A nanobody against the UPF0125 protein HNR38_000361

The target, UPF0125 protein HNR38_000361 from Gammaproteobacteria: MQVEVAYARPDKQRIVPVKVPEGTTVLEAVKLSGITEVFPEIEPDAIDMGIFGKVVKSPSEQALREGDRIELYRPLKIDPKQARLNRARKKG

The starting binder, a nanobody (VHH): QLQLVESGGGLVQAGGSMRLSCAASGSIIGYTMGWHRQAPGKQRELVAAIRGSRTYLDDSVKGRFTISRDNTKNTVYLQMNSLKVEDTAVYYCARADLISRRWAYWGQGTQVTVSS

Folding the sequences together gives this model.
């Protein structure tokens, strides 16, 4: 099956298509993609990963579906105003 | 800036159907579009998402809801079938950034009320 692995910085972004066996996990696909060769700062065992904007709780255990795009999230430098907004929405 | 306008909400009896539309004022190509809902006193939750031909449905709505898009109209649809009282919420259309864990653009919302 085919999936995608995506990562962006302000100056550079890439979407890497990856062909993987059925049952491949989110983490396995990221490691197979070679995206760390394009972005060496990515630590696959530490970075937050998501699908459709939703963080994957256990990337090593969650199987992919055909056409999924795995999103690798940079650690954010959250400004204090945005952090307050995020907390308010989550409390609601 | 991008504007998202929801339509199609209203009152419907349990077991009924409703179709929501989200018209975008700009391009949605290459972006993830989604429907979120917020019931009174609850947190906003992702219900469905679409990117190209790829879709996501929350477990609570699988088999009942379908998300689709019309690229020529820059419009996203949420078809809701077998509606339940617990589906009562304000439904929001949103667009995520290409690789953001956040939804960057939001519509004003449309109320869906399911009566028993």
């Amino acid at each position: 099956m085919q999936v995608e692995v995506a990562y962006a910085r302000p100056d550079k972004q890439r979407i890497v298509p990856v062909k993987v066996p059925e049952g491949t996990t989110v983490l396995e696909a990221v490691k197979l993609s070679g995206i760390t060769e394009v972005f060496p700062e990515i630590e696959p065992d530490a970075i937050d990963m998501g699908i459709f904007g939703k963080v994957v709780k256990s990337p090593s255990e969650q199987a992919l579906r055909e056409g999924d795009r795995i999103e690798l999230y940079r650690p954010l430098k959250i400004d204090p105003k945005q952090a307050r907004l995020n907390r308010a929405r989550k409390k609601g | 800036q991008l504007q998202l306008v929801e339509s199609g909400g209203g009152l419907v009896q349990a077991g009924g159907s409703m179709r929501l539309s989200c018209a975008a004022s700009g391009s949605i190509i290459g972006y993830t579009m989604g429907w979120h809902r917020q019931a009174p006193g609850k947190q906003r939750e992702l219900v469905a998402a679409i990117r190209g031909s790829r879709t996501y449905l929350d477990d609570s709505v699988k088999g009942r809801f379908t998300i689709s898009r019309d690229n020529t109209k820059n419009t996203v649809y949420l078809q809701m079938n077998s509606l339940k009282v617990e589906d009562t919420a304000v439904y929001y259309c949103a667009r995520a950034d290409l690789i953001s864990r956040r939804w960057a653009y939001w519509g004003q919302g449309t109320q869906v009320t399911v009566s028993s």

The site combined strand residues of the target, including Ala6 to Ala8, Gln13, Ile15, Arg69 and Glu71 to Tyr73, with loops around Phe52 and from Arg65 to Asp68. At the start, the binder's Thr32 in CDR1 and Ala49 and Tyr56 in CDR2 gathered around target Phe52. Binder Arg51 and Arg54, also in CDR2, reached target Glu4 and Gly67 respectively, while CDR3 lay against the strands. Numbering runs sequentially along each chain and follows no antibody scheme.

All structures and outcomes here were computed, and none was measured in a laboratory. Each trial was built on and compared with the best design so far, called the reference, which at first was the starting binder.

Trial 1 combined Thr32Leu and Ala49Ile, and the variant ranked far lower. Both original side chains had rested against target Phe52, and with the larger ones the model could not place the binder with confidence. Hydrophobic groups generally suit an aromatic ring, so the likely problem was lack of room, although the trial could not apportion the loss between the substitutions.

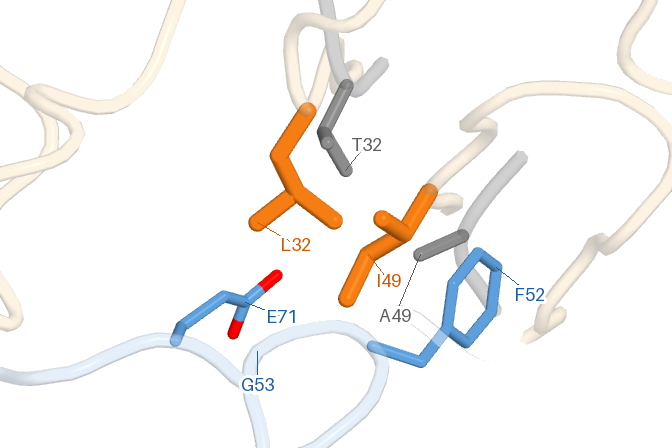
Thr32Leu and Ala49Ile near target Phe52, Gly53 and Glu71, with old side chains in gray, new ones in orange and target residues in blue. In every panel, a dashed line is a polar contact in that particular model; the discussion ignores those that don't recur across predictions.

Trial 2, Arg51Phe, gave a predicted loss. The arginine had formed a salt bridge with target Glu4 and lain against target Arg69 despite their like charges. Phenylalanine removed that repulsion but could not pair with an acid, and no reliable pose emerged. The long, charged side chain was apparently worth more than it cost.

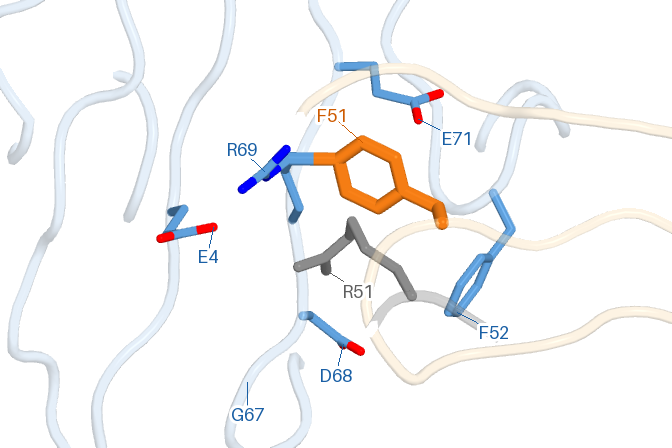
Arg51Phe with target Glu4, Phe52, Arg69 and their neighbors.

Trial 3 made Ser100Gly in CDR3 and left the ranking about level. Serine had only grazed target Gly53, Glu71 and Tyr73, and glycine still brushed Gly53 and Glu71. The hydroxyl seemed to contribute little in this pose, and the reference kept its serine.

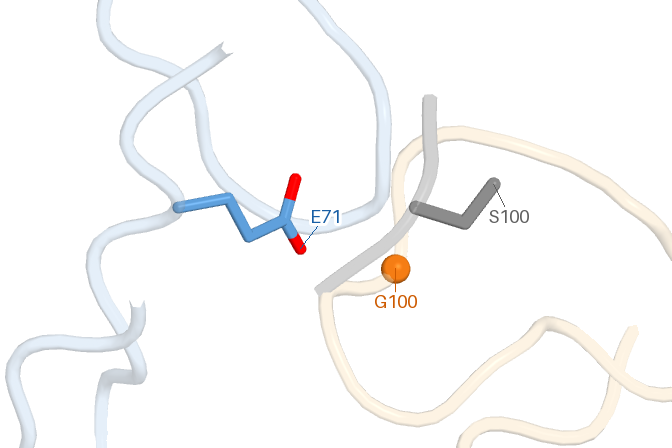
Ser100Gly beside target Glu71, with the old binder laid onto the new pose.

In trial 4, Arg51Tyr with Leu98Tyr was inferior by the score. Binder Arg51 had paired with target Glu4, and Leu98 in CDR3 had made a hydrophobic contact with target Ile15, but the variant's placement was uncertain. An aromatic ring at position 51 had already cost ground alone, so this result said little about tyrosine at 98.

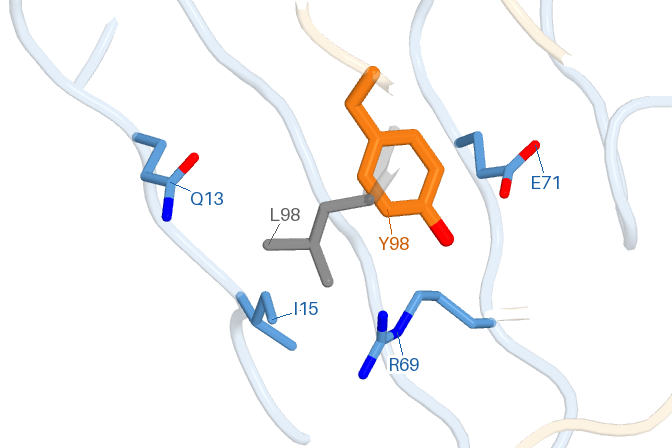
Leu98Tyr near target Gln13, Ile15, Arg69 and Glu71, with the variant laid onto the earlier pose.

Trial 5, Arg54Trp, made the design far less likely to bind, by the model. Arginine had sat against target Gly67 and hydrogen-bonded to its backbone. With tryptophan there was no dependable pose, perhaps because a broad, rigid ring could not follow the loop as a flexible side chain could.

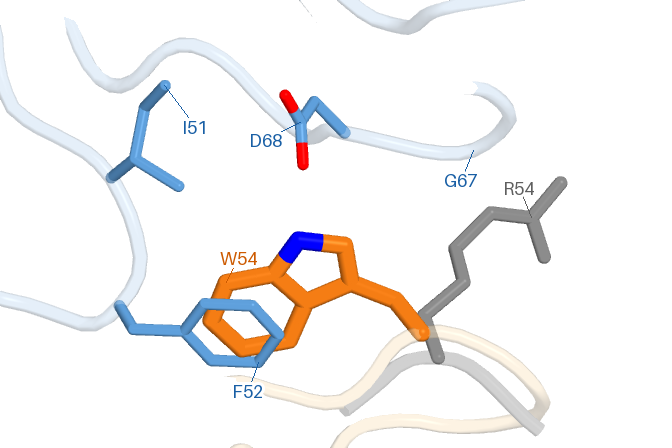
Arg54Trp near target Ile51, Phe52, Gly67 and Asp68, with the variant laid onto the earlier pose.

Trial 6 paired Arg54Ser with Leu98Pro, for a large predicted loss. The old contacts with target Gly67 and Ile15 gave way to an ill-defined complex. Serine may have been too short to reach the target loop, while proline, which restricts the backbone and lacks an amide hydrogen, may have distorted CDR3. Either could have accounted for the result.

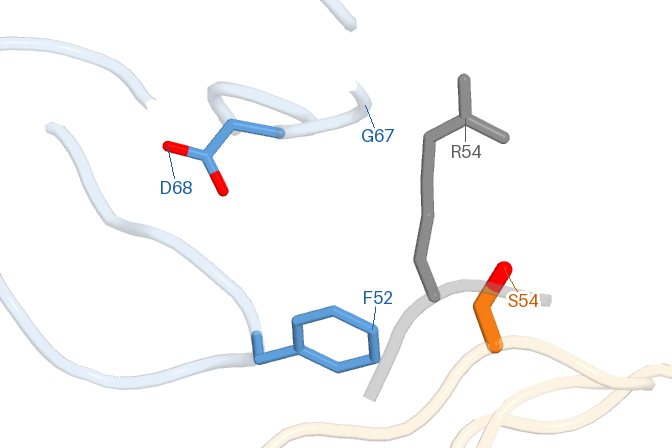
Arg54Ser with target Phe52, Gly67 and Asp68.

Ala49Trp, in trial 7, was far inferior by the score. Alanine's methyl group had touched target Phe52, and putting the largest side chain in its place left the binder without a convincing position. This supported the idea that space beside the ring was tight.

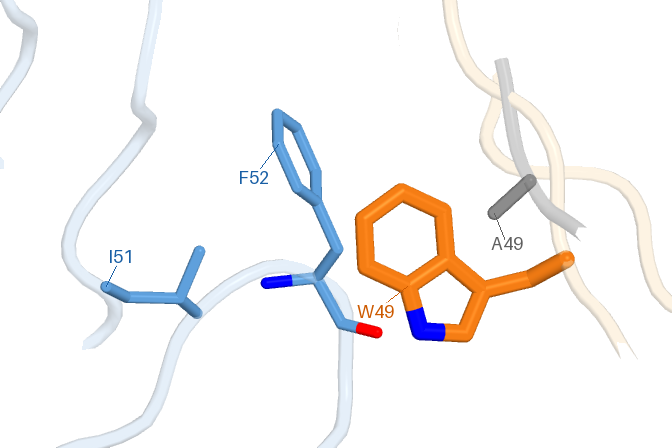
Ala49Trp beside target Ile51 and Phe52.

Trial 8 introduced Arg54Glu and ranked far lower. A glutamate side chain cannot donate the hydrogen bond that arginine had given to the backbone of target Gly67, and it would bring negative charge toward target Glu66 and Asp68. Repulsion was plausible, though the predicted complex was too uncertain to show it.

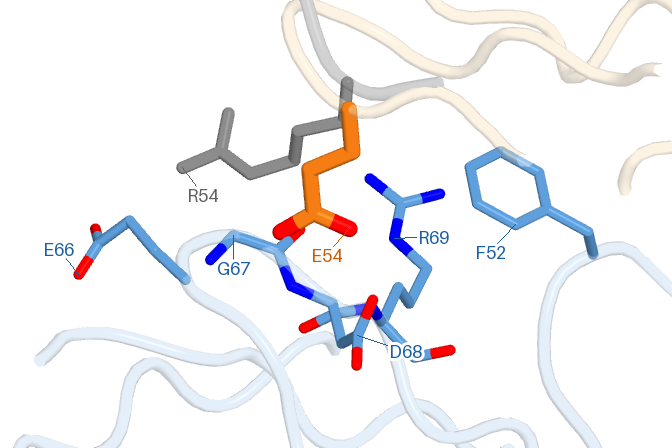
Arg54Glu near target Phe52 and Glu66 to Arg69, with the variant laid onto the earlier pose.

Trial 9, Ser100Glu, made no appreciable difference to the score. Serine's glancing contacts with target Gly53, Glu71 and Tyr73 disappeared, and glutamate found no lasting partner. Like glycine, it suggested that little depended on this side chain in the starting design, which remained the reference.

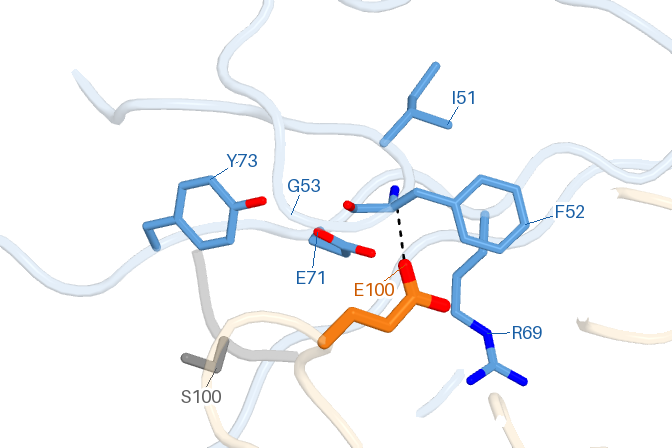
Ser100Glu with target Phe52, Gly53, Glu71, Tyr73 and nearby residues.

Trial 10 made Arg102His in CDR3 and produced a predicted gain. Neither residue held a persistent contact with the target, but elsewhere the backbone of binder Gly30 acquired a hydrogen bond to target Arg69. The contacts at position 102 did not explain the result, and an indirect effect on loop shape or charge was only a possibility. His102 was carried forward in the new reference.

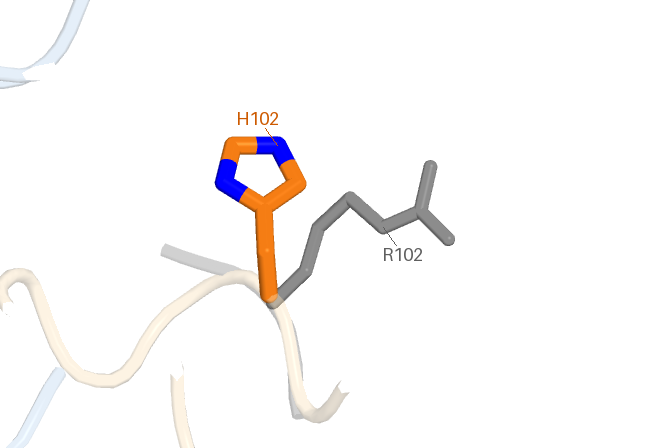
Arg102His, with the old binder laid onto the new pose and no target residue near enough to draw.

Trial 11, Ile99Tyr, was superior by the score. In the reference, this CDR3 isoleucine lay against target Ala6, Tyr7, Glu71 and Tyr73. Tyrosine nestled among target Tyr7, Ala8, Glu71, Leu72 and Tyr73 and hydrogen-bonded to the backbones of Ala8 and Leu72. It probably suited the strands because its ring could cover their surface while its hydroxyl reached polar backbone groups.

Other contacts appeared with it. Binder Arg54 met target Asp68, the backbone of binder Ser100 hydrogen-bonded to target Glu71, and binder Arg101 bonded to the backbone of target Gly53. The reference now carried Tyr99 and His102.

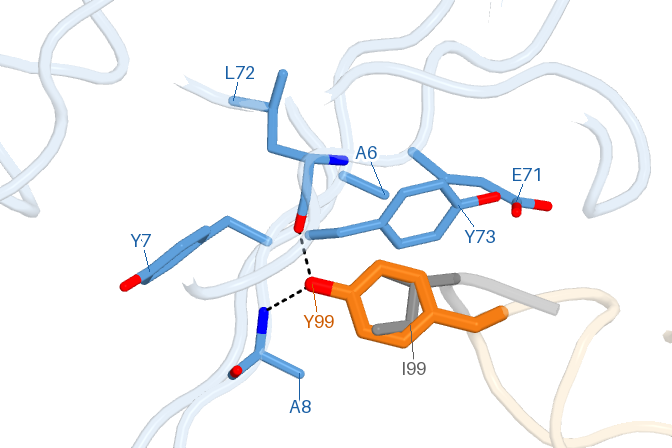
Ile99Tyr among target Ala6 to Ala8 and Glu71 to Tyr73.

With Arg54Tyr, trial 12 ranked far below that reference. Arginine had by now lain along target Phe52 and Arg65 to Asp68, forming a salt bridge with Asp68 despite the like charge of nearby Arg65. The tyrosine variant could not be placed reliably. As with tryptophan, a neutral ring seemed a poor replacement for a flexible chain with a positive tip.

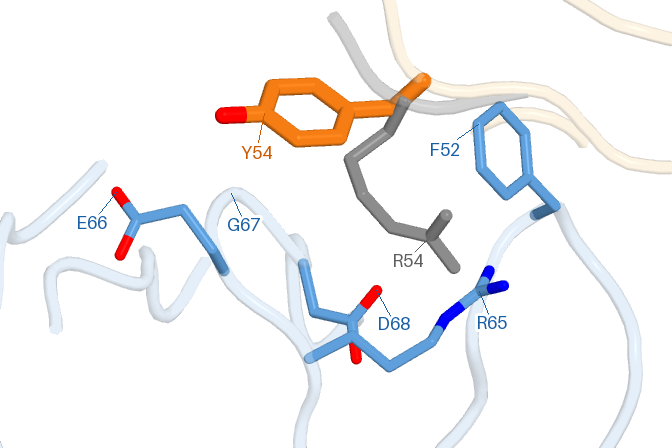
Arg54Tyr with target Phe52 and Arg65 to Asp68.

Trial 13, Arg101Trp, brought a large predicted loss. This CDR3 arginine had contacted target Gly53 and Tyr73 and hydrogen-bonded to the Gly53 backbone. Tryptophan leaned on target Glu71 and Tyr73 without that bond, and the binder shifted. Binder Leu98 lost target Ala6 and Gln13, while binder Tyr99 lost target Tyr7 and picked up Gln13. The ring thus found a surface, but apparently at the expense of its neighbors' fit.

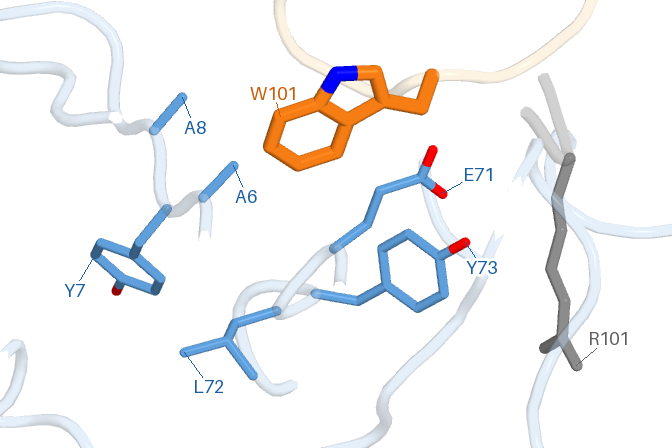
Arg101Trp near target Ala6 to Ala8 and Glu71 to Tyr73, with the old binder laid onto the new pose.

Trial 14 combined Arg54Thr and Ser100Arg, and by the model the variant was much less likely to bind. No trustworthy pose remained. Threonine could not reproduce the salt bridge to target Asp68. Ser100, however, was no longer a bystander, since in this reference it touched target Phe52 and hydrogen-bonded to target Glu71 through both backbone and side chain. Either substitution could have done the damage.

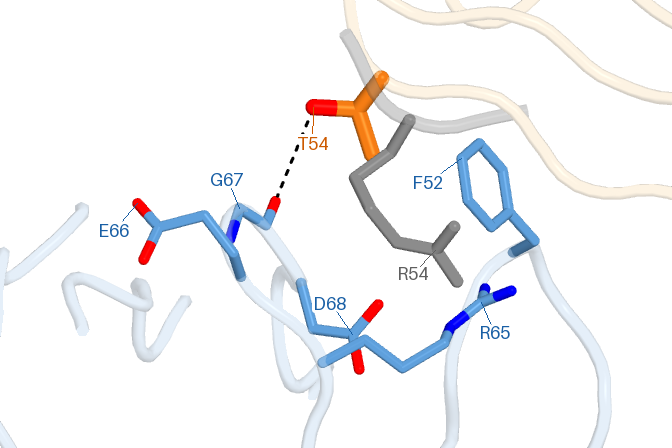
Arg54Thr beside target Phe52 and Arg65 to Asp68.

In trial 15, Ala49Val ranked far lower. Alanine had still been seated against target Phe52, and even this modest enlargement left the binder's position unresolved. Valine branches close to the backbone and has little freedom to turn aside, so crowding could explain this result along with those for tryptophan and isoleucine.

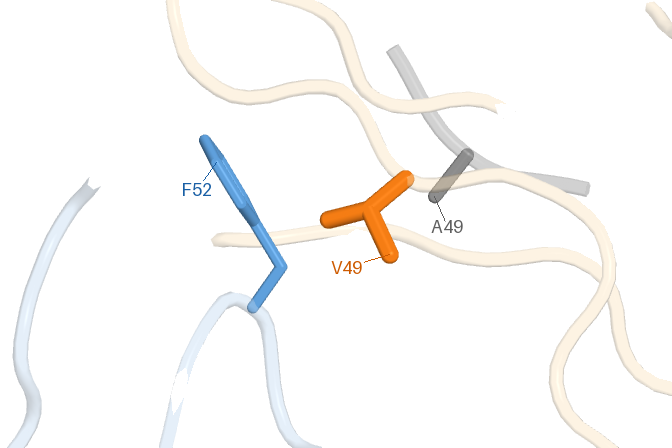
Ala49Val beside target Phe52.

Trial 16 joined Asp97Gly and Leu98Val in CDR3, and the pair ranked higher. Aspartate had made no stable contact, whereas glycine lightly brushed target Arg69. Valine kept leucine's contacts with target Ala8, Gln13 and Ile15 and its backbone hydrogen bond to Arg69, but gave up Ala6. These small changes did not clearly explain the gain. A more flexible, less bulky loop may have settled more easily, but neither substitution was tested alone. Both entered the reference.

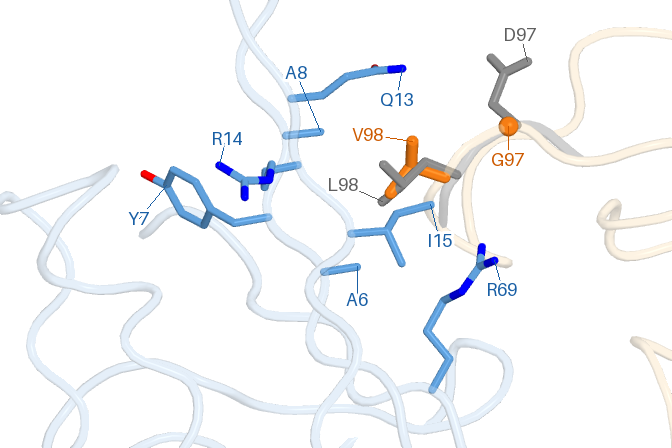
Asp97Gly and Leu98Val with target Ala6 to Ala8, Gln13 to Ile15 and Arg69.

Trial 17, Thr55Gly in CDR2, scored about the same as the reference. Threonine and glycine each only skimmed target Phe52, which suggested that the side chain added little to the interface. The substitution was not kept.

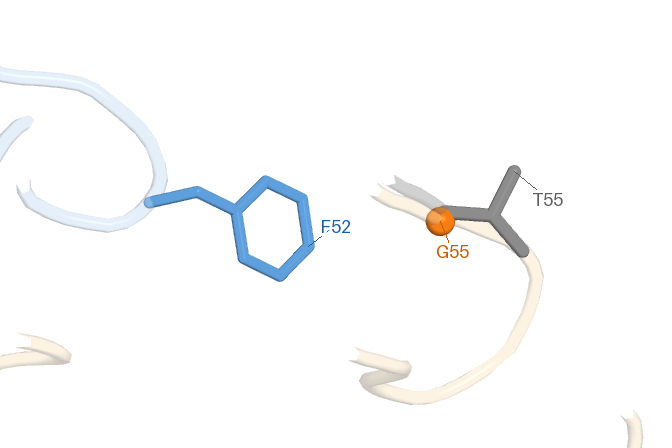
Thr55Gly near target Phe52.

The best design overall came from trial 16 and carried Asp97Gly, Leu98Val, Ile99Tyr and Arg102His, all in CDR3. It ranked far higher than the start, and its interface was predicted with moderate confidence.

Its sequence: QLQLVESGGGLVQAGGSMRLSCAASGSIIGYTMGWHRQAPGKQRELVAAIRGSRTYLDDSVKGRFTISRDNTKNTVYLQMNSLKVEDTAVYYCARAGVYSRHWAYWGQGTQVTVSS

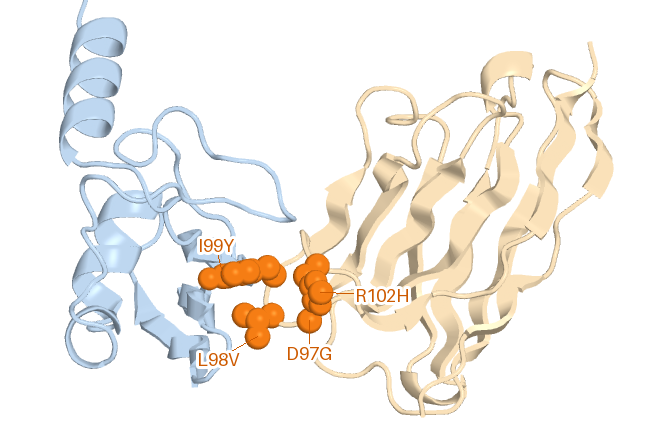
The whole final complex, with the target in pale blue, the binder in pale orange and side chains that differ from the start as orange spheres.

Against this target, the predictions favored a close fit around Phe52, supplied by binder Thr32, Ala49, Arg51 and Tyr56, with alanine preferred at 49 over every larger residue tried. They also favored arginine at binder position 54, beside the target loop bearing Asp68, and at 101, beside the backbone of target Gly53. Arginine was preferred to aromatic rings at 51 too, although its early salt bridge to target Glu4 was absent from the final model.

Along the target's strands, the predictions favored tyrosine at binder position 99, combining ring packing with hydrogen bonds to the backbone, and a compact hydrophobic valine at 98 together with glycine at 97. Histidine was preferred at 102 without a direct contact to explain it. Position 55 tolerated glycine, while position 100 was shown to tolerate change only before its serine bonded to target Glu71. The changes to avoid, by the model, were added bulk at 49, aromatic replacements for the interface arginines, and an acidic or probably also a short side chain at 54.